Mutating a minibinder against a Solidesulfovibrio ABC transporter related protein

The surface covered by the binder ran across loops and helices of an ABC transporter related protein from Solidesulfovibrio, taking in two largely nonpolar patches and several arginines. The binder had 63 residues and three helices. All structures were modelled, and every verdict on binding was a prediction drawn from them, with nothing measured.

Target sequence: MDAKETVLDVAGLACSLGDRTVLGGVDLALSQGDFAFLTGPSGSGKTTLLRLLHGSLPWQEGRGMIAGHDLSVVTPAGLYKLRRDVSMVFQDFRILPDRTVYDNVALPLVVRGMERTRLRRRVDSALLALELADDAGRLCAELPGGGQQRVAIARAVVAGPKIMLADEPTGNLDAALSAKVLSILRQFALHGTAVLMATHDRELMAGAPDALVFTLPGGEGEA

Starting binder: MSEINYNFTPEERKEGYKIHKKQQKNIVKAFNVKTPEEALKILKEYPDLSIDAEEITQDIFSE

Structure prediction before any mutation:
Amino acid sequence: MDAKETVLDVAGLACSLGDRTVLGGVDLALSQGDFAFLTGPSGSGKTTLLRLLHGSLPWQEGRGMIAGHDLSVVTPAGLYKLRRDVSMVFQDFRILPDRTVYDNVALPLVVRGMERTRLRRRVDSALLALELADDAGRLCAELPGGGQQRVAIARAVVAGPKIMLADEPTGNLDAALSAKVLSILRQFALHGTAVLMATHDRELMAGAPDALVFTLPGGEGEA
Amino acid sequence: MSEINYNFTPEERKEGYKIHKKQQKNIVKAFNVKTPEEALKILKEYPDLSIDAEEITQDIFSE
Repeated sequence: MDAKETVLDVAGLACSLGDRTVLGGVDLALSQGDFAFLTGPSGSGKTTLLRLLHGSLPWQEGRGMIAGHDLSVVTPAGLYKLRRDVSMVFQDFRILPDRTVYDNVALPLVVRGMERTRLRRRVDSALLALELADDAGRLCAELPGGGQQRVAIARAVVAGPKIMLADEPTGNLDAALSAKVLSILRQFALHGTAVLMATHDRELMAGAPDALVFTLPGGEGEA
Repeated sequence: MSEINYNFTPEERKEGYKIHKKQQKNIVKAFNVKTPEEALKILKEYPDLSIDAEEITQDIFSE
């Protein structure tokens, strides 16, 4: 039972953008395979927190360890290594619309220079897991709604990250598709990938009452 | 967001350039793109792989 490894350990995280305090002392921790929601009102700093954890914003104050990486001491080589263990799913997907589904999902492995046979095997597996195998040769711009989101998730899991950060990954989906995405993310957590999912959708969260919940305090002003 | 960029030393930025050139080369080979500039565009448009690279790349390739 105590075989779970700590994957995320944040204490006293504070962050200001310009003169505005965005995060004022955040504590949170996740172990291997944990599934957690990150919630709070609009402007509470959910996106800022995820970007700090991903290394998209430089760490300012507090202790921050993610997947064994110390966020307070980061070099360019360190960011590259961090991104192997920490993946991000953006609300706006950030897919390459003029590239195929296969190419989009392969991208994290291509960037690493993975050998072609291993790369194909991993991409095929991610496509099957996200029900995209029949779409592999299609341009992402041609996919109907929900398909592009599944491509973004497939790309985020293809390299086998230790933790996945998801920023409102269902924000553009109807309730049925949102529940399906939640179910997929929870399956990855059951198989050992920690997941931190930012959302404000209380109905969706009610569908996973056993999930951990971290709530950021209200930010009534501008983000 | 210049206030929130990493303050890498010149030596660290040079290390970042080497990583980016390798990433560009891997993309050119795998996607059969015509130029390193096309590969760089892919890296800049997909920030979860290259967010630190975007900052470094803008310094090198701004014209």

Binder Ile4, Tyr6 and Phe8 lay on the patch around target Pro58 and Pro76, while binder Ile27, Phe31 and Tyr46 covered the one around target Leu107. Each candidate was made from, and compared with, the best design so far, called the reference.

The first candidate combined K44E and Q58L, at binder helix positions with no lasting target contact. Computed binding went down. Neither new residue reached the target, but the binder shifted and its Tyr6 lost a hydrogen bond to the target Gly55 backbone. The contacts did not explain the shift.

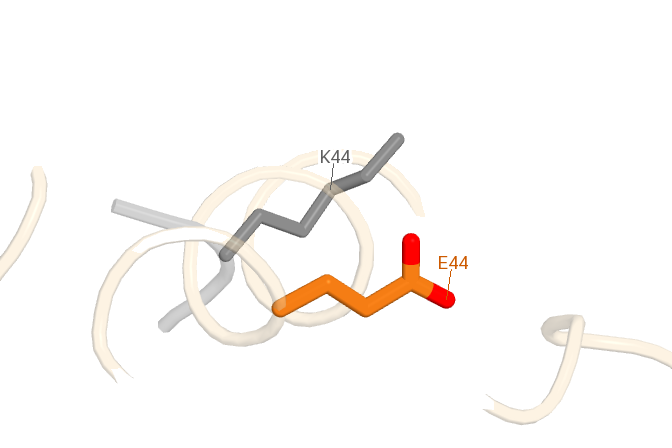
K44E, with the old binder laid onto the new pose, the old side chain gray and the new orange; target residues, blue elsewhere, are too distant to appear. The close-ups each come from a single predicted structure, whose polar contacts are dashed; the description keeps to bonds found in a majority of the models.

Q23T and Y46K replaced binder Gln23, which touched target Val111, and Tyr46, which rested on target Leu107 and hydrogen-bonded to Arg155. The pair was predicted to diminish binding greatly, and the binder could not be placed reliably. A lysine near the target arginine may have been repelled, though its effect was not isolated.

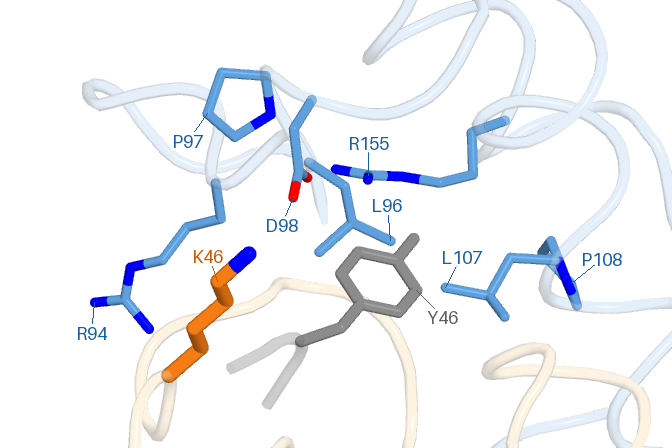
Y46K laid onto the earlier pose, near target Leu107, Pro108 and Arg155.

S2E and L49N altered two binder loops. Ser2 had no stable partner, whereas Leu49 sat against target Leu107, Pro108 and Val111. Computed binding went up, and this became the reference. Neither new residue held a contact; binder Glu45 gained one with target Leu96, and binder Tyr46 lost its hydrogen bond. These changes gave no clear reason for the gain.

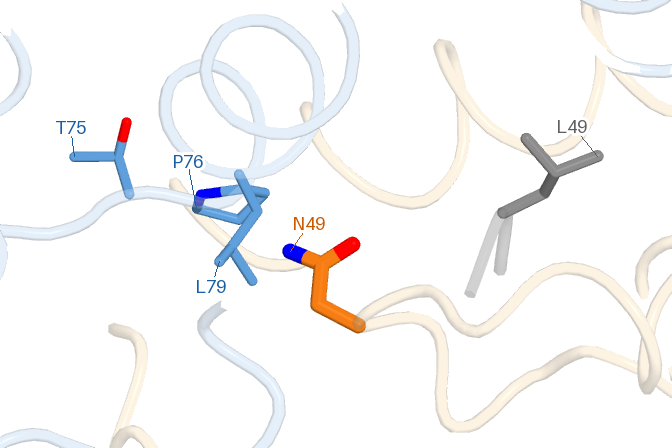
L49N, with the old binder laid onto the new pose, near target Thr75, Pro76 and Leu79.

Next came N5D, F8W, E12Q and E45Q. Binder Asn5 grazed target Pro58, Phe8 covered target Thr75 and Pro76, Glu12 met the same Pro76, and Glu45 met target Leu96. The set was predicted to be beneficial and was carried forward. Trp8 kept the old contacts, reached target Leu79 in place of binder Tyr6, and hydrogen-bonded to the target Val74 backbone. The other three kept their partners. The larger indole ring plausibly helped, but could not be credited alone.

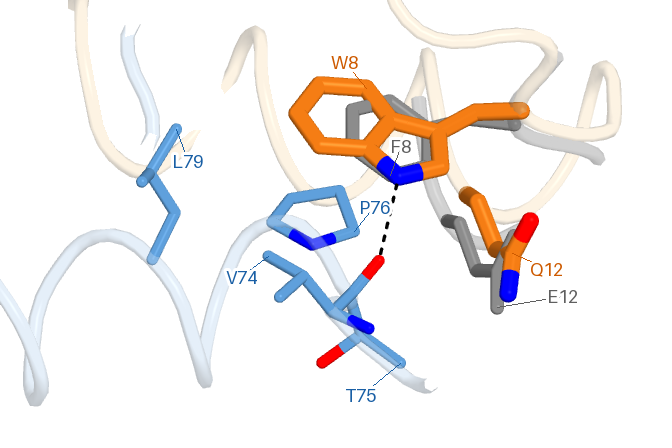
F8W and E12Q beside target Val74, Thr75, Pro76 and Leu79.

N26F and P47E removed binder Asn26, which touched target Val111 and hydrogen-bonded to its backbone, and the loop residue Pro47, which leaned on target Phe90. By the model, this candidate was far less likely to bind. No dependable arrangement emerged, perhaps in part because a phenylalanine side chain cannot supply that hydrogen bond.

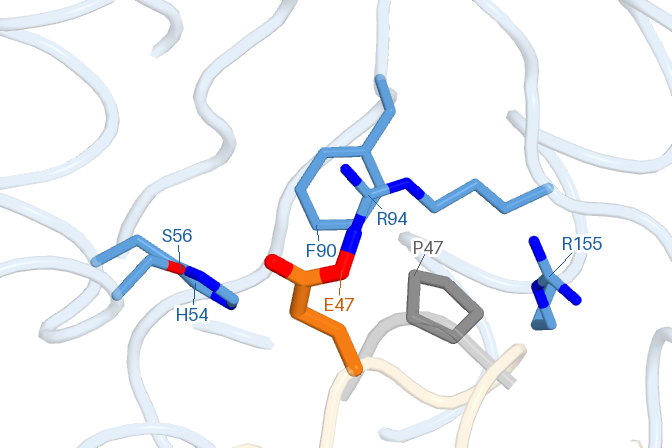
P47E near target His54, Phe90 and Arg94.

E2I, Q45Y and P47D followed. Binder Glu2 brushed target Leu57, Gln45 touched target Leu96, and Pro47 lay on target Phe90. The mutations were predicted to be neutral and were not kept. Ile2 skimmed target Leu17 and Gly18, Tyr45 spread over target Arg94, Ile95 and Leu96, and Asp47 formed a salt bridge with target Arg83. The added contacts may have been offset by the cost of taking charged groups out of water.

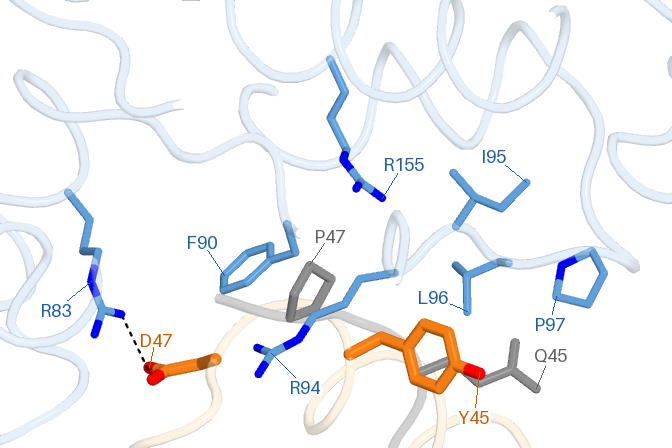
Q45Y and P47D among target Arg83, Phe90, Arg94, Ile95 and Leu96.

I4V, A39L and P47F changed binder Ile4, in faint contact with target Ser56; Ala39, without a target partner; and Pro47, on target Phe90. They were predicted to boost binding and entered the reference. Val4 settled on target Pro58, Leu39 stayed off the interface, and the Phe47 backbone hydrogen-bonded to target Arg94. Binder Asp48 gained a salt bridge to target Arg51 and a hydrogen bond to target Ser56. Replacing the rigid proline may have let this loop fit better, although the mutations were not separated.

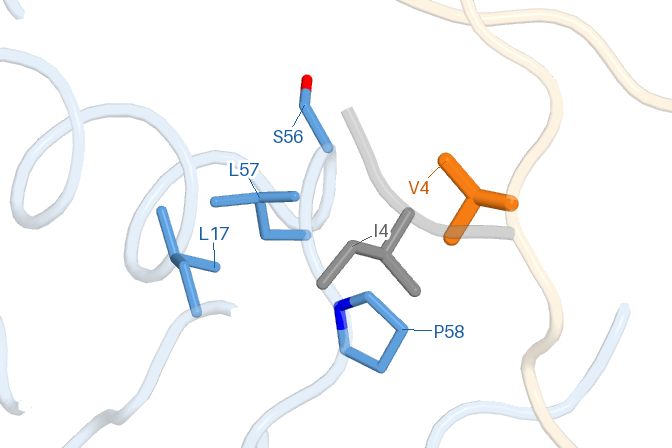
I4V beside target Leu17, Ser56, Leu57 and Pro58.

G16M and S50A involved binder Gly16, in the first helix just within reach of target Pro76, and Ser50, a loop residue with no regular partner. Computed binding held level, and the reference stood. Met16 pressed against Pro76, but binder Trp8 lost its hydrogen bond and binder Ile19 left target Tyr80, suggesting an even trade.

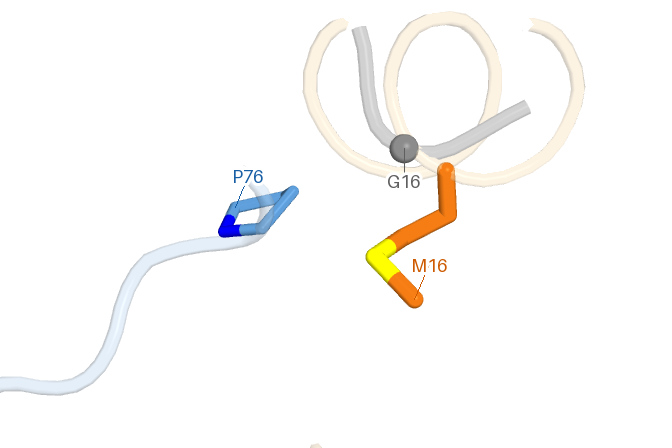
G16M next to target Pro76.

G16M was then combined with K14E and D59E, at two binder helix positions clear of the target. This candidate was about as likely to bind as the reference, by the model. Met16 touched target Pro76 and Tyr80, and binder His20 hydrogen-bonded to that tyrosine. Losses, including the binder's Trp8 hydrogen bond and its Asp48 bridge to target Arg51, may have cancelled the gains.

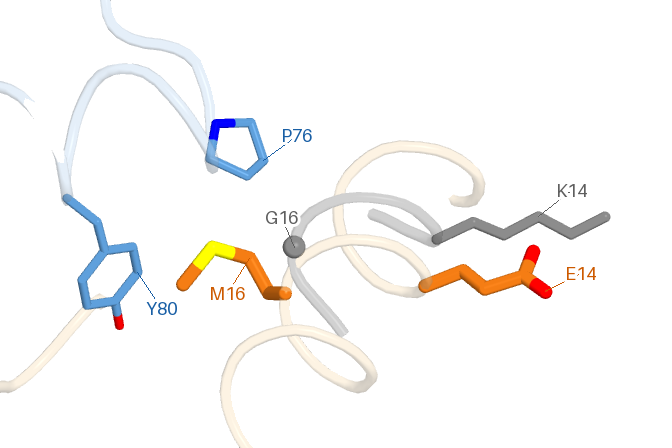
G16M and K14E with target Pro76 and Tyr80.

Y6V, Q12Y, I42W and Y46M spanned both patches. Binder Tyr6 hydrogen-bonded to the target Gly55 backbone and lay against Pro58, Val74 and Leu79; binder Gln12, Ile42 and Tyr46 touched target Pro76, Leu96 and Leu107, respectively. Computed binding went down sharply. Trp42 and Met46 made broader contact around target Leu107, but Val6 lost hold of the target and Tyr12 only grazed target Thr75. Binder Val4 also left target Pro58. Extra packing on one patch apparently could not make up for loosening the other.

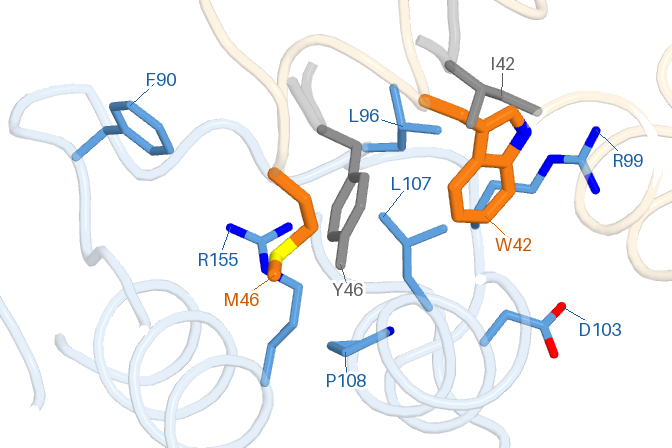
Y46M and I42W among target Leu96, Arg99, Asp103, Leu107 and Pro108.

E2Y, Q12Y and N49T replaced binder Glu2, paired with target Arg51; Gln12, on target Pro76; and Asn49, hydrogen-bonded to the target Ser56 backbone. The combination was predicted to be strongly deleterious. The binder moved, its Tyr2 and Thr49 found no partners, and its Tyr12 met target Pro58, which binder Val4 and Tyr6 vacated. Both candidates with Q12Y had thus dislodged the N-terminal loop, hinting that the ring was too bulky there.

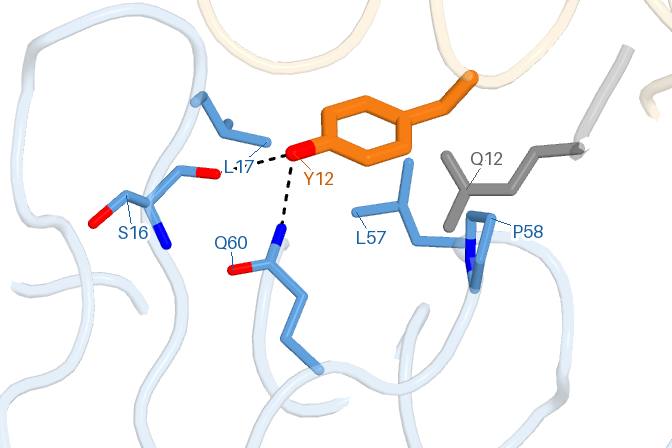
Q12Y, with the old binder laid onto the new pose, near target Leu57, Pro58 and Gln60.

In E15D, I19V and V33D, the outgoing binder residues were Glu15, on target Pro76; Ile19, across target Pro76, Ala77 and Tyr80; and Val33, lightly touching target Arg99. The model made binding much less likely and gave no trustworthy placement. Shortening two side chains on one helix face may have withdrawn support from the Pro76 patch.

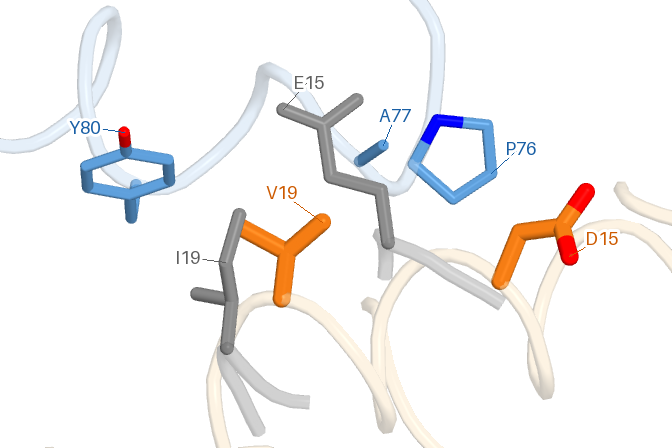
I19V and E15D facing target Pro76, Ala77 and Tyr80.

S50A and D52A trimmed two binder loop residues that had no persistent target contact in the reference. Computed binding was essentially unchanged. The alanines made no contact either, and binder Asp48 lost its bridge to target Arg51, which suggested that this bridge was dispensable.

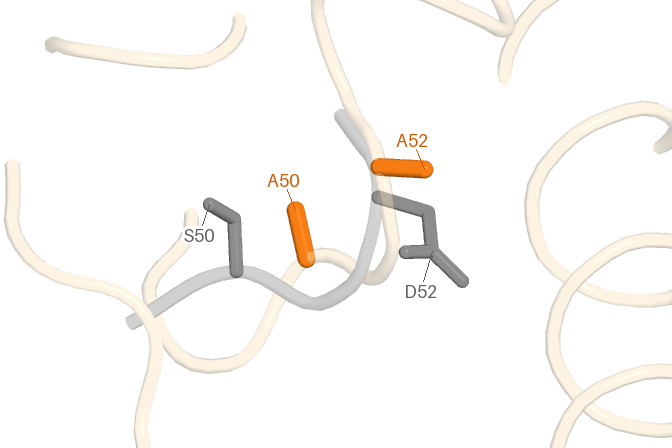
S50A and D52A, with no target residue near enough to draw.

E15Y, Q23Y, I42L and F47A came together. Binder Glu15 touched target Pro76, Gln23 lay against target Tyr80 and Val111, Ile42 met target Leu96, and the Phe47 backbone bonded to target Arg94. The set was predicted to diminish binding severely, leaving the binder's position uncertain. Two new rings on the first helix may have crowded the interface, but no single cause could be assigned.

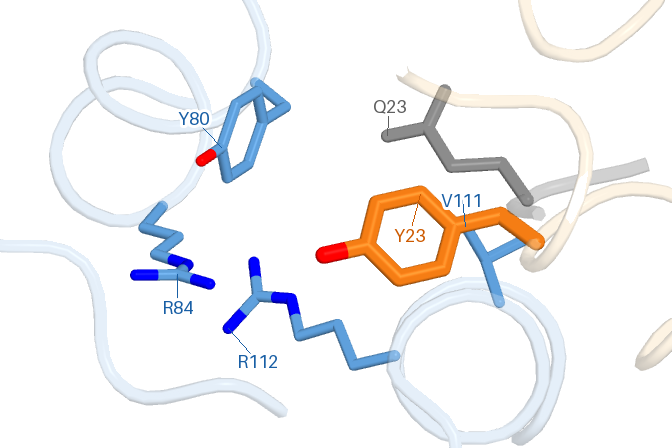
Q23Y near target Tyr80, Arg84, Val111 and Arg112.

M1L and G16M changed the binder's unengaged Met1 and the glycine at the edge of target Pro76. The predicted effect was neutral. Leu1 reached target Leu17 and Met16 rested on Pro76. As in the other G16M candidates, binder Trp8 lost its hydrogen bond, so the methionine seemed to exchange one interaction for another.

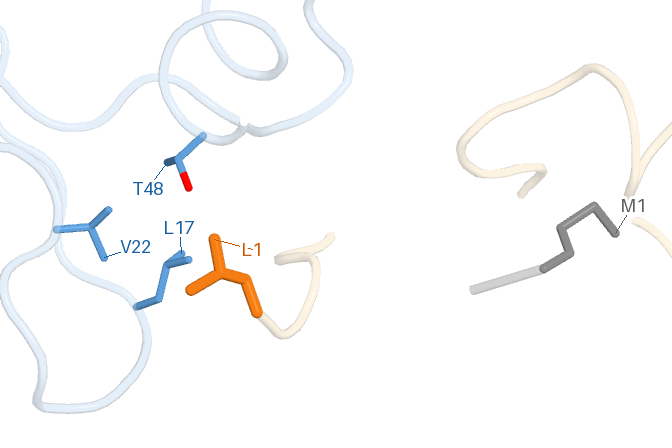
M1L, with the old binder laid onto the new pose, near target Leu17, Val22 and Thr48.

I19R, N26Y, Q45T and D48E altered binder Ile19, on target Pro76, Ala77 and Tyr80; Asn26, bonded to the target Val111 backbone; Gln45, on target Arg94 and Leu96; and Asp48, engaging target Arg51, Ser56, Phe90 and Arg94. Computed binding fell steeply. In a shifted pose, Arg19 kept only target Ala77, and Tyr26 lay on target Arg112 and Gly113 without the old hydrogen bond. Thr45 kept its partners, while Glu48 traded target Arg51 for Arg83. Placing a charge on a nonpolar patch and losing the asparagine's bond were both plausible causes.

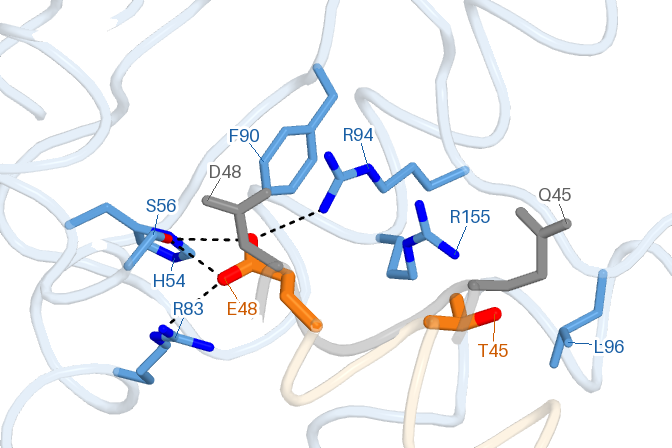
D48E and Q45T among target Ser56, Arg83, Phe90, Arg94 and Leu96.

The best design was the seventh candidate, carrying S2E, I4V, N5D, F8W, E12Q, A39L, E45Q, P47F and L49N. Its interface was modelled with confidence, and its computed binding was far above that of the start.

Final binder: MEEVDYNWTPEQRKEGYKIHKKQQKNIVKAFNVKTPEELLKILKQYFDNSIDAEEITQDIFSE

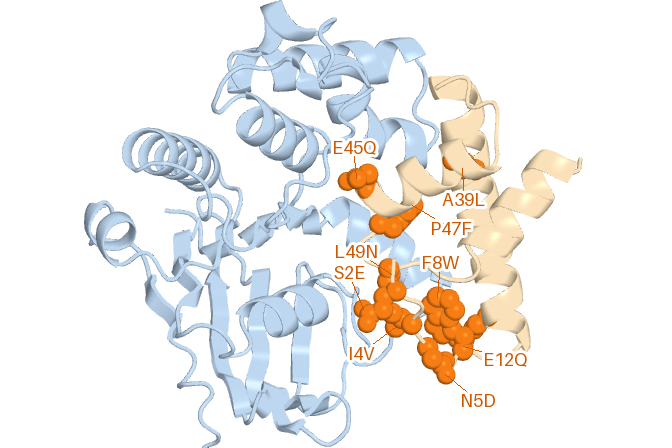
The final complex, with the target pale blue, the binder pale orange and side chains that differ from the start as orange spheres.

Overall, the predictions favored aromatic residues at binder positions 6 and 8 over target Pro58, Pro76 and Leu79, supported by a nonpolar side chain such as isoleucine at position 19. Binder Ile27 and Phe31, never varied, joined Tyr46 in covering target Leu107. The favored polar contacts included an amide at binder position 26 for the target Val111 backbone, a backbone hydrogen bond from position 47 to target Arg94, and an acid at position 48 among the target's arginines. Because mutations came in groups, these preferences remained inferences. The predictions disfavored combinations that shrank binder Tyr6, shortened or charged Ile19, put lysine at 46, or placed rings at 12, 15, 23 or 26. Extra contacts from binder positions 1, 16 or 45 brought no predicted gain.